The binder covered a surface where several of the target's strands, bearing aromatic, small and charged side chains, met loops carrying a tryptophan, prolines and many polar groups. The target was a DUF2141 domain-containing protein from Bacteroidota, and the binder was a nanobody, a single antibody domain with three binding loops, CDR1 to CDR3, on a supporting framework.

Target sequence: MKNKLIYLLASPLILLCSELSAQSSLTVNLNNLKTDTGFVEIGLFNKAKGFLKENHHFRKKRVKVTKKKMSYTFTDIPNGDYAIAVYHDENANGITDKNFWGIPQERYGFSNNFRPKLSAPTFEQVKFFIKGDEDIYISLI

Starting binder sequence: QLQLVESGGGLVQAGGSMRLSCAASRNIGLYLMGWHRQAPGKQRELVAKIFLWVPRYADSVKGRFTISRDNTKNTVYLQMNSLKVEDTAVYYCAALDPRTGEEYWGQGTQVTVSS

Co-folded model of the target and the binder:
Amino acid sequence: MKNKLIYLLASPLILLCSELSAQSSLTVNLNNLKTDTGFVEIGLFNKAKGFLKENHHFRKKRVKVTKKKMSYTFTDIPNGDYAIAVYHDENANGITDKNFWGIPQERYGFSNNFRPKLSAPTFEQVKFFIKGDEDIYISLI
Amino acid sequence: QLQLVESGGGLVQAGGSMRLSCAASRNIGLYLMGWHRQAPGKQRELVAKIFLWVPRYADSVKGRFTISRDNTKNTVYLQMNSLKVEDTAVYYCAALDPRTGEEYWGQGTQVTVSS
């Protein structure tokens, strides 16, 4: 193999690995939803900066709830560190309560089933690493 | 005991903008935070709420008001744009602990929108 051809030959193989590589499926498995109604907001974050801030998620999904256990799969997820936050919006579309600003306590959860006590978790507290297809299990509280 | 103190209210012309702030005495990152208002002779109504990164709004203020939070300052904001005379009210900051259901309320700040 020539030195220039080694770059070219390695380039096709390395490029194939690069082009196909790092993309994985992430299945988020949720249980302990309070009701079988409303929507779940799933936030997938890949940076500590902006963690748990609107419009700073890597991906998000709003999924209609039909059962108290459910799953959602994100596709084409690069390898790396991620954090998940989940919120069960039981009222479906925001403020519908004319005399109370909250229907019964809405449940939430984080990756690693982290149980915060006083403050919202940091990205570092709830992060996990994706390499290949992964299933993550979150029990809402 | 969580304490909430509102600021930023006052007099503003219709079509104008105003930003309310609510300073909390401790971390509010796990609280459901909200802004309520009570106009003269009316019941108090929820205007906007936010939990974690997810805001929600009353239909009457959608597109005009924005709730946000800065957990590093333990502060919640209400940005009010395109104000109408009908937005005249005392605005209250409130917090709900979603685990216990306990509520905490600020003292209120007057917002007056003149024509």

Residues are numbered sequentially along each chain, not by an antibody convention. All structures and binding effects here were model predictions, and experiments might show something different. Each trial made a substitution in the parent sequence, meaning the best design up to that point, and was judged against it.

## Trial 1: Gly29Ile

The Gly29Ile variant was predicted to be destabilizing for binding. In CDR1, glycine had only grazed target Ala120, whereas isoleucine packed against it and target Leu52. Binder Leu96 also gained a contact, but binder Asn27, Leu52 and Arg56 lost theirs with target Ser119, Phe110 and Gly94, respectively. The added bulk may have shifted how the binder sat.

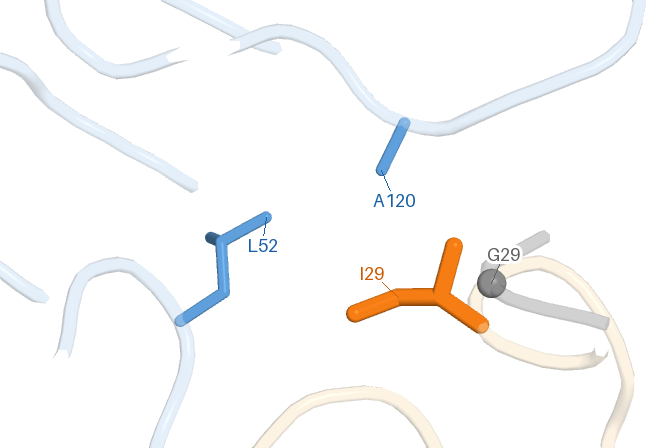
Gly29Ile near target Leu52 and Ala120, with the old side chain in gray, the new one in orange and target residues in blue. Throughout, dashed lines are the polar contacts of just the one model drawn; the text counts only contacts that most of the models share.

## Trial 2: Thr100Ser

The binder was modified through Thr100Ser, and its predicted affinity held steady. This CDR3 threonine had brushed target Gln105, while serine made no lasting contact. A backbone hydrogen bond from binder Pro98 to target Gln105 also disappeared, at no evident cost. The parent sequence kept threonine.

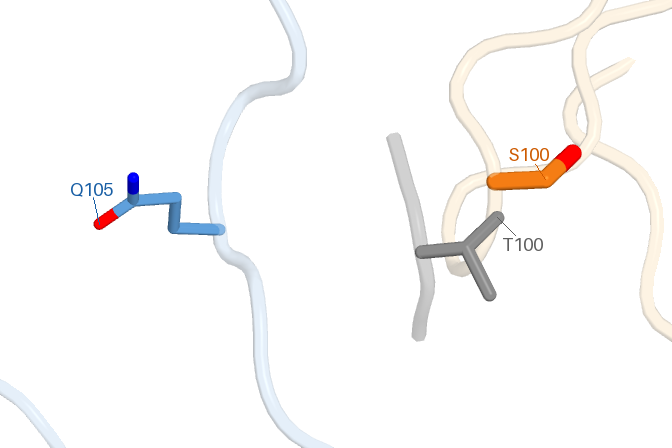
Thr100Ser beside target Gln105.

## Trial 3: Leu30Glu

With Leu30Glu, predicted binding weakened sharply. The CDR1 leucine had rested on target Pro116, Ser119 and Ala120, and the glutamate variant could not be placed reliably on the target. Burying a charge against this largely nonpolar stretch of loop would probably be costly.

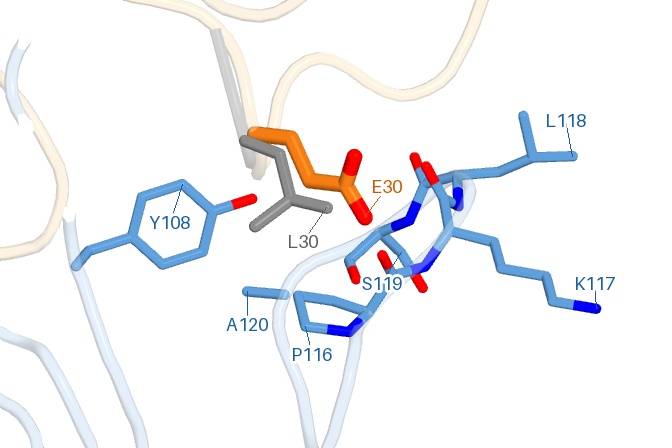
Leu30Glu with target Tyr108 and the loop from Pro116 to Ala120.

## Trial 4: Leu30Ser

The Leu30Ser substitution was computed to be strongly destabilizing for binding. No dependable binding arrangement emerged. Serine is small, polar and uncharged, which suggested that losing leucine's packing on the target loop was damaging even when no charge was introduced.

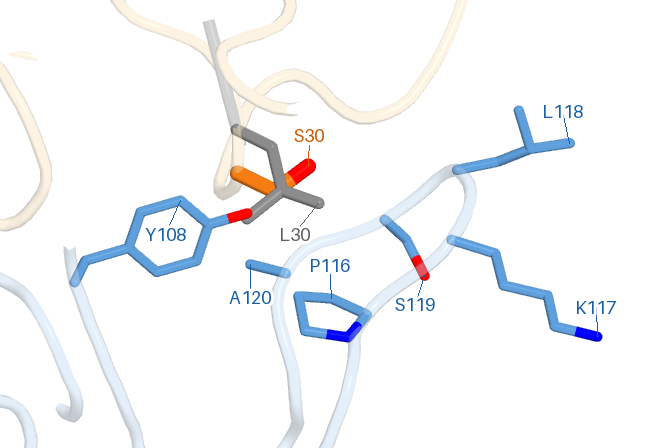
Leu30Ser with target Tyr108, Pro116, Ser119 and Ala120.

## Trial 5: Phe51Thr

Phe51Thr altered CDR2, and the binder's predicted affinity fell steeply. Phenylalanine had lain against Tyr87 and Tyr108 on the target's strands, but with threonine the binder's placement became uncertain. A short, branched side chain presumably could not span both tyrosines as the ring had.

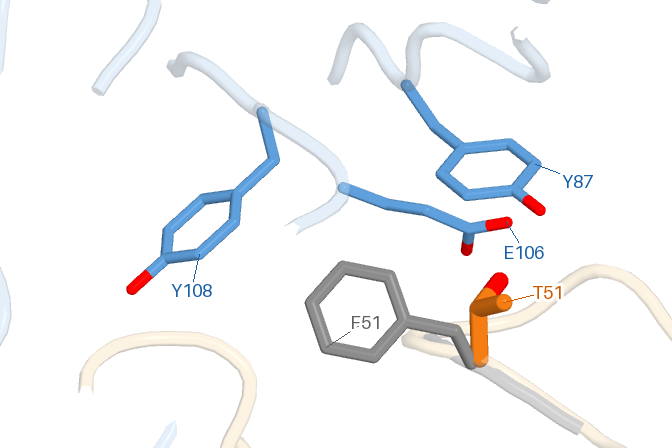
Phe51Thr with target Tyr87, Glu106 and Tyr108.

## Trial 6: Leu96Arg

With Leu96Arg, predicted binding improved. In CDR3, leucine had packed against target Trp101. Arginine kept that contact and added hydrogen bonds to the backbone of target Trp101 and Gly102. It probably suited the site because its hydrocarbon stem can lie along a ring while its tip donates hydrogen bonds to carbonyl oxygens.

Elsewhere, binder Leu46 gained target Phe100, while binder Lys49 and Arg56 left target Ile95 and Gly94, and binder Arg99 lost its hydrogen bond to target Lys117. The substitution entered the parent sequence.

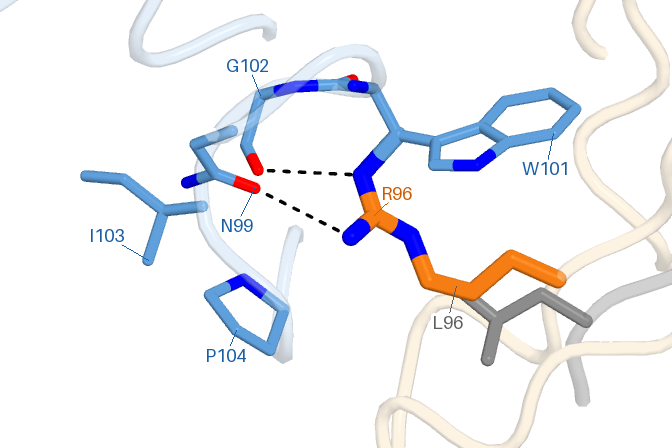
Leu96Arg with target Trp101, Gly102, Ile103 and Pro104.

## Trial 7: Leu30Gln

The Leu30Gln variant was predicted to be severely destabilizing for binding. In the updated parent sequence, leucine touched target Tyr108 as well as Pro116, Ser119 and Ala120. Glutamine yielded no trustworthy complex. It has ample length, so its polar amide seemed the likelier problem.

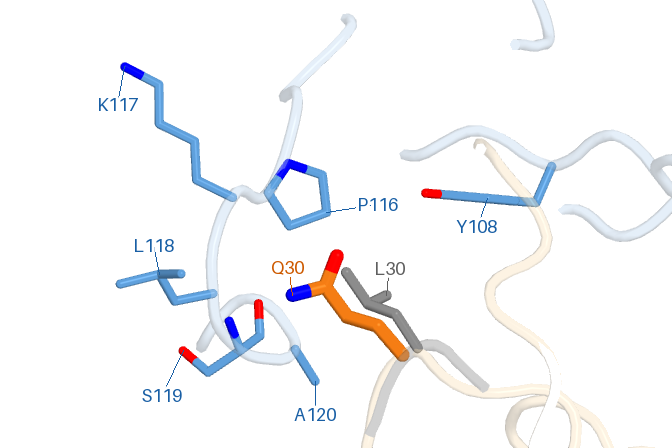
Leu30Gln with target Tyr108 and residues Pro116 through Ala120.

## Trial 8: Leu30Asp

The binder was changed by Leu30Asp, and its computed affinity dropped a long way. Leucine's contacts with the target tyrosine and loop gave way to a complex too uncertain to interpret. Aspartate branches much as leucine does but is charged, suggesting that a similar shape was not enough.

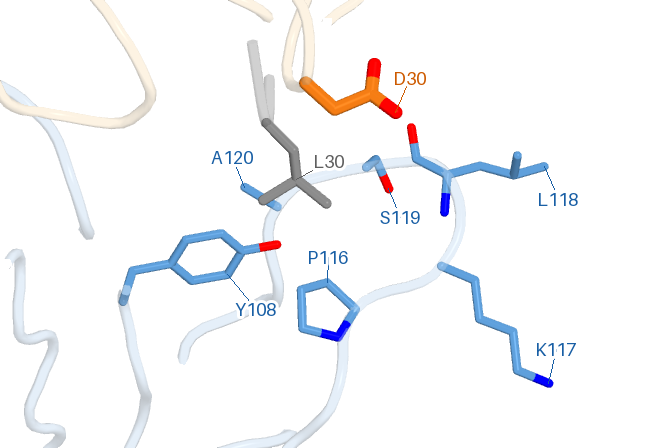
Leu30Asp with target Tyr108, Pro116, Ser119 and Ala120.

## Trial 9: Trp53Phe

With Trp53Phe, modelled binding strengthened. The CDR2 tryptophan had covered target Glu41, Ile42, Gly43, Phe45, Leu52, Lys53, Ala85 and Val86. Phenylalanine retained most of this patch, giving up Lys53 and Val86 and reaching Lys60. The smaller ring may have settled more comfortably over the target's glycine and alanine, although the contacts alone did not explain the gain. The substitution was carried forward.

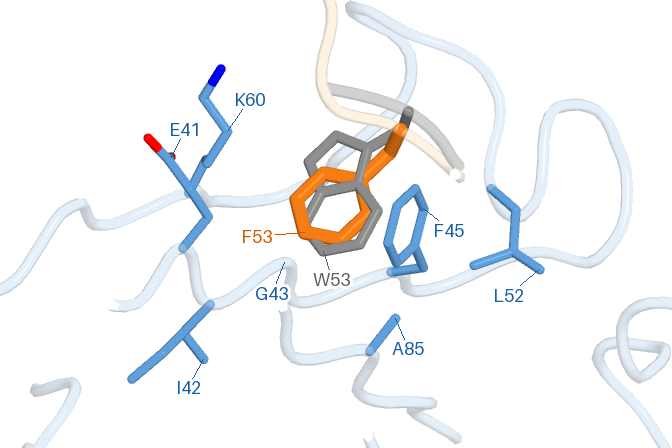
Trp53Phe with target Glu41, Gly43, Phe45, Leu52, Lys60 and Ala85.

## Trial 10: Tyr57Leu

The Tyr57Leu substitution was predicted to be neutral for binding. Both side chains only skimmed target Ile95, so this CDR2 position appeared to contribute little. Binder Pro98 gained a contact with target Tyr108 without a clear benefit, and the parent sequence stayed as it was.

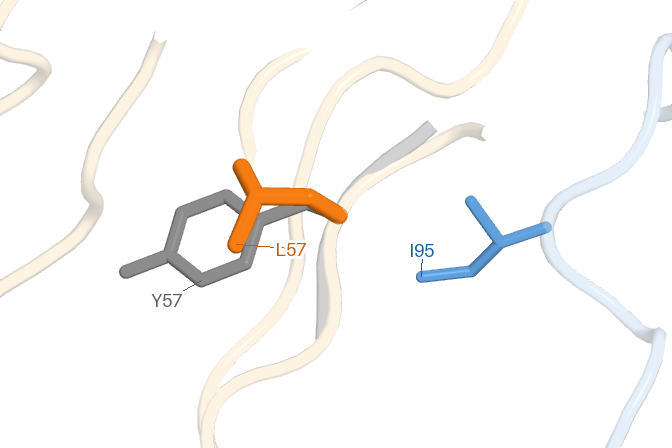
Tyr57Leu beside target Ile95.

## Trial 11: Asn27His

Asn27His modified CDR1, and the expected affinity stayed about level. Histidine rested on target Ser119 as asparagine had, suggesting that either polar side chain could serve there. Binder Arg99 regained its hydrogen bond to the backbone of target Lys117, but the substitution was not retained.

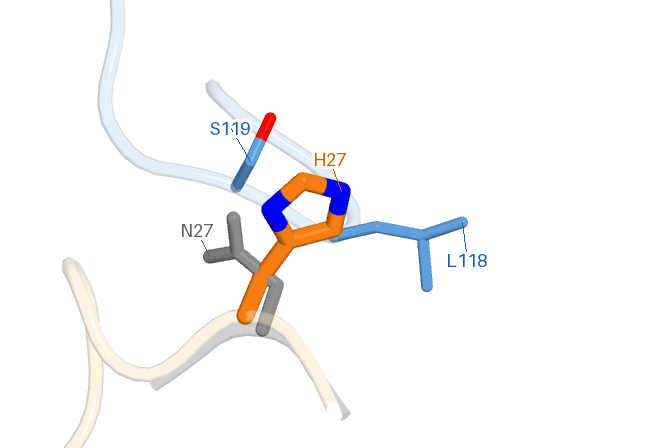
Asn27His with target Leu118 and Ser119.

## Trial 12: Leu52Tyr

With Leu52Tyr, predicted binding weakened greatly. The binder's CDR2 leucine had packed against target Phe110, and tyrosine extended that contact to target Leu52, Ala120 and Pro121. Binder Lys49 gained a salt bridge to target Glu106, and binder Phe53 and Pro98 gained backbone hydrogen bonds, while binder Asn27 left target Ser119.

These contacts did not account for the decline. Crowding or a poorly accommodated hydroxyl was possible, and the trial showed that a design could touch more of the target yet fare worse.

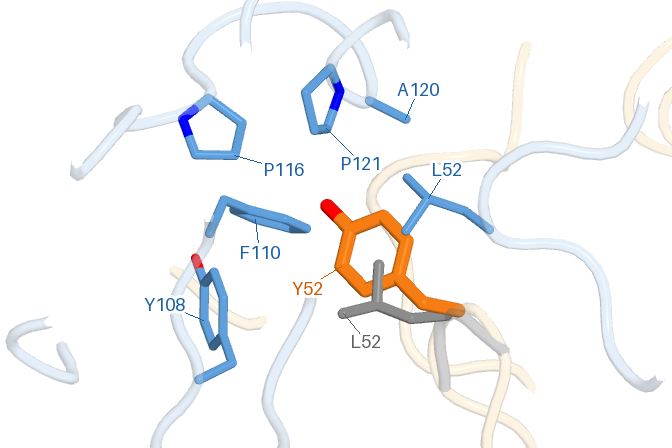
Binder Leu52Tyr with target Leu52, Phe110, Ala120 and Pro121.

## Trial 13: Leu30Gly

The Leu30Gly variant was computed to be highly destabilizing for binding. Glycine gave up leucine's packing, including that on target Tyr108 and Pro116, and made only glancing contact with Leu118, Ser119 and Ala120. Binder Lys49 also left target Phe100, and binder Arg96 lost its hydrogen bond to target Trp101. Removing the hydrophobic side chain seemed to loosen other parts of the interface too.

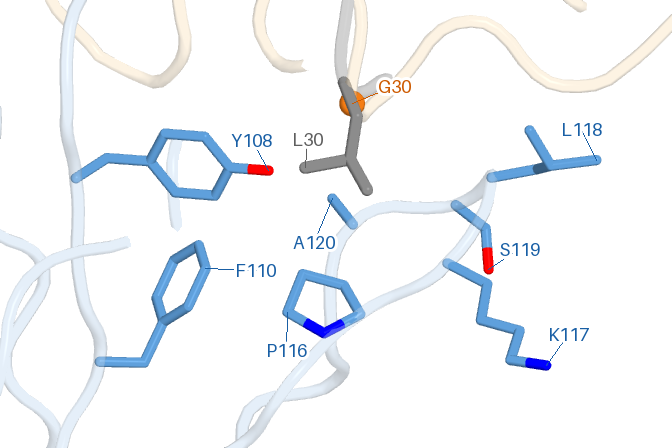
Leu30Gly with target Tyr108, Phe110 and the loop from Pro116 to Ala120.

## Trial 14: Ala94Ile

The binder received Ala94Ile in CDR3, and its predicted affinity was essentially unchanged. Both residues packed against target Trp101. Binder Leu46 gained packing on that tryptophan as binder Glu103 lost it, and contacts with target Phe100 and Ile95 also lapsed. The larger side chain apparently just redistributed the packing, and alanine stayed.

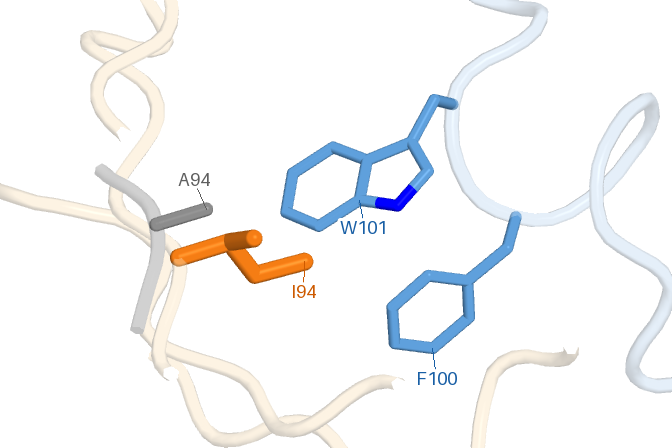
Ala94Ile with target Phe100 and Trp101.

## Trial 15: Phe53Met

With Phe53Met, modelled binding weakened. Methionine still reached target Phe45, Leu52 and Ala85, but no longer Glu41, Ile42, Gly43 or Lys60. Binder Leu46, Pro55 and Trp105 lost contacts as well. A flexible, narrow chain probably covered this patch less well than a flat ring, despite being hydrophobic.

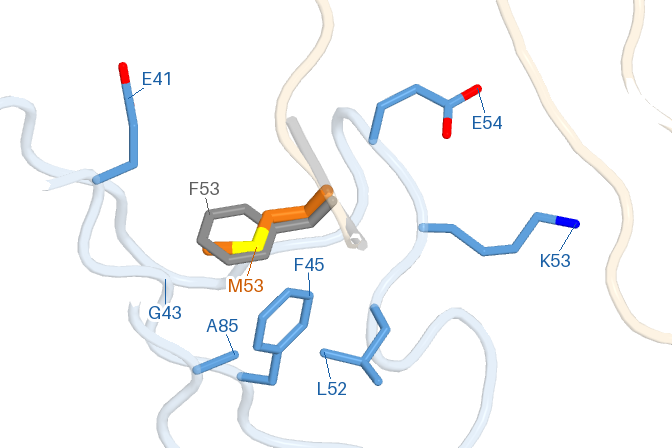
Phe53Met with target Glu41, Gly43, Phe45, Leu52 and Ala85.

## Trial 16: Phe51Arg

The Phe51Arg substitution was predicted to be destabilizing for binding. Arginine kept the contact with target Tyr87 and hydrogen-bonded to the backbone of target Glu106, but lost target Tyr108. New contacts from binder Leu30, Pro98 and Arg99 did not make up the difference. Arginine's long stem may have replaced part of the ring's packing, which threonine would have been too short to do.

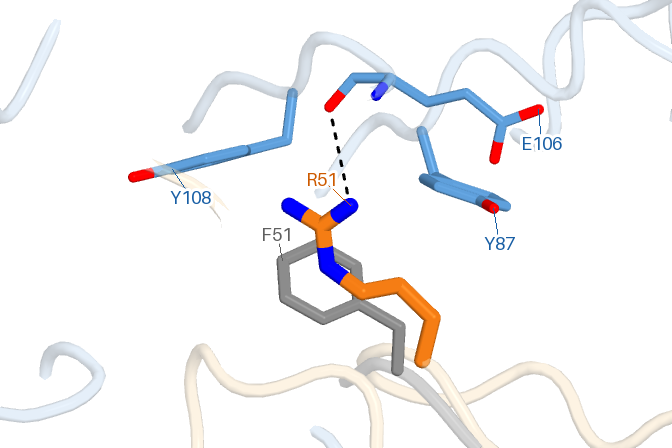
Phe51Arg with target Tyr87, Glu106 and Tyr108.

## Trial 17: Phe53Thr

The binder was altered through Phe53Thr, and its computed affinity fell sharply. Threonine touched target Leu52, Lys53, Glu54 and His57, leaving the strand residues that phenylalanine had covered. Although binder Leu30 gained target Phe110, the loss of coverage over the strands probably dominated.

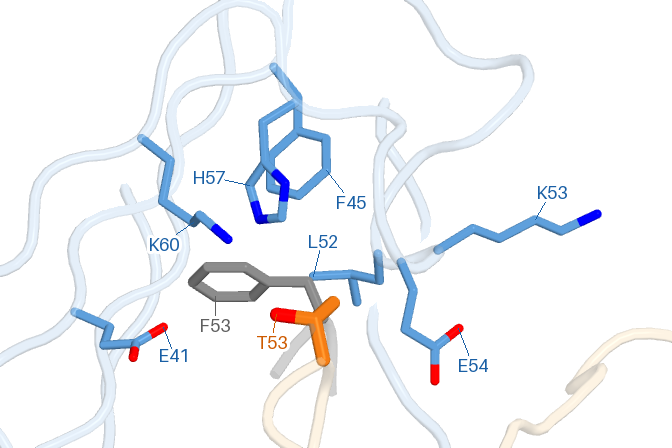
Phe53Thr with target Phe45, Leu52, Lys53, Glu54 and His57.

## Trial 18: Pro55Thr

With Pro55Thr, predicted binding improved. Both residues packed against target Glu54, so the explanation probably lay elsewhere in CDR2. Binder Phe53 gained a backbone-to-backbone hydrogen bond with target Leu52, and binder Arg56 exchanged target Ile95 for Ala92. In the framework, Leu46 moved from target Ile95 to Trp101, and His36 left target Phe100. Proline restricts the backbone, and replacing it may have let the loop settle more favorably. The substitution was kept.

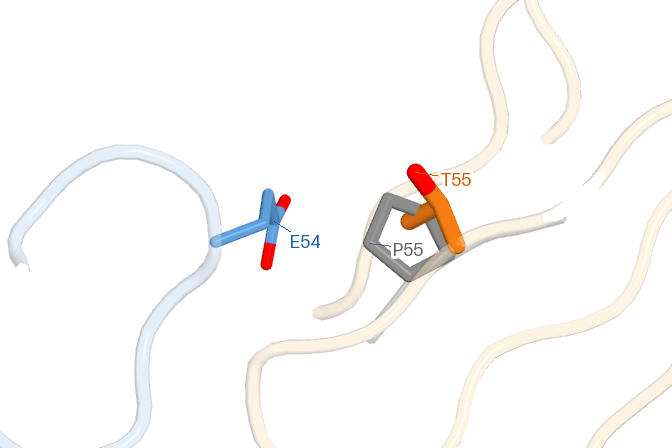
Pro55Thr beside target Glu54.

## The resulting design

The best design overall carried Trp53Phe/Pro55Thr/Leu96Arg and was predicted to bind far better than the starting sequence, with a confidently modelled interface.

Final binder sequence: QLQLVESGGGLVQAGGSMRLSCAASRNIGLYLMGWHRQAPGKQRELVAKIFLFVTRYADSVKGRFTISRDNTKNTVYLQMNSLKVEDTAVYYCAARDPRTGEEYWGQGTQVTVSS

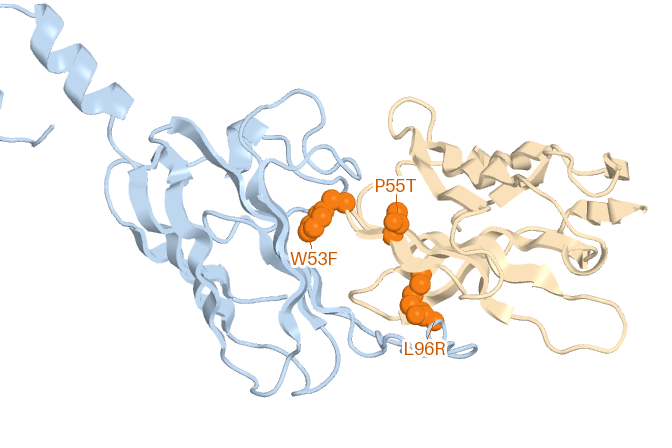
The whole final complex, with the target in pale blue, the binder in pale orange and the side chains of Trp53Phe/Pro55Thr/Leu96Arg as orange spheres.

The predictions favored well-fitted hydrophobic side chains at binder positions 30, 51, 52 and 53. Position 30 did best with leucine against target Tyr108 and the loop from Pro116 to Ala120. Position 51 favored phenylalanine across target Tyr87 and Tyr108, and position 52 favored leucine on target Phe110. Position 53 preferred an aromatic ring over target Gly43, Phe45 and Ala85, with phenylalanine ahead of tryptophan.

Around that core, the predictions favored arginine at binder position 96, where it could both pack on target Trp101 and hydrogen-bond to that loop's backbone, and threonine over proline at 55. Binder positions 27, 57, 94 and 100 each tolerated the one alternative tried. The choices to avoid, on this computed evidence, were polar or charged residues and glycine at 30, nonaromatic replacements at 51 or 53, and the extra bulk of isoleucine at 29 or tyrosine at 52.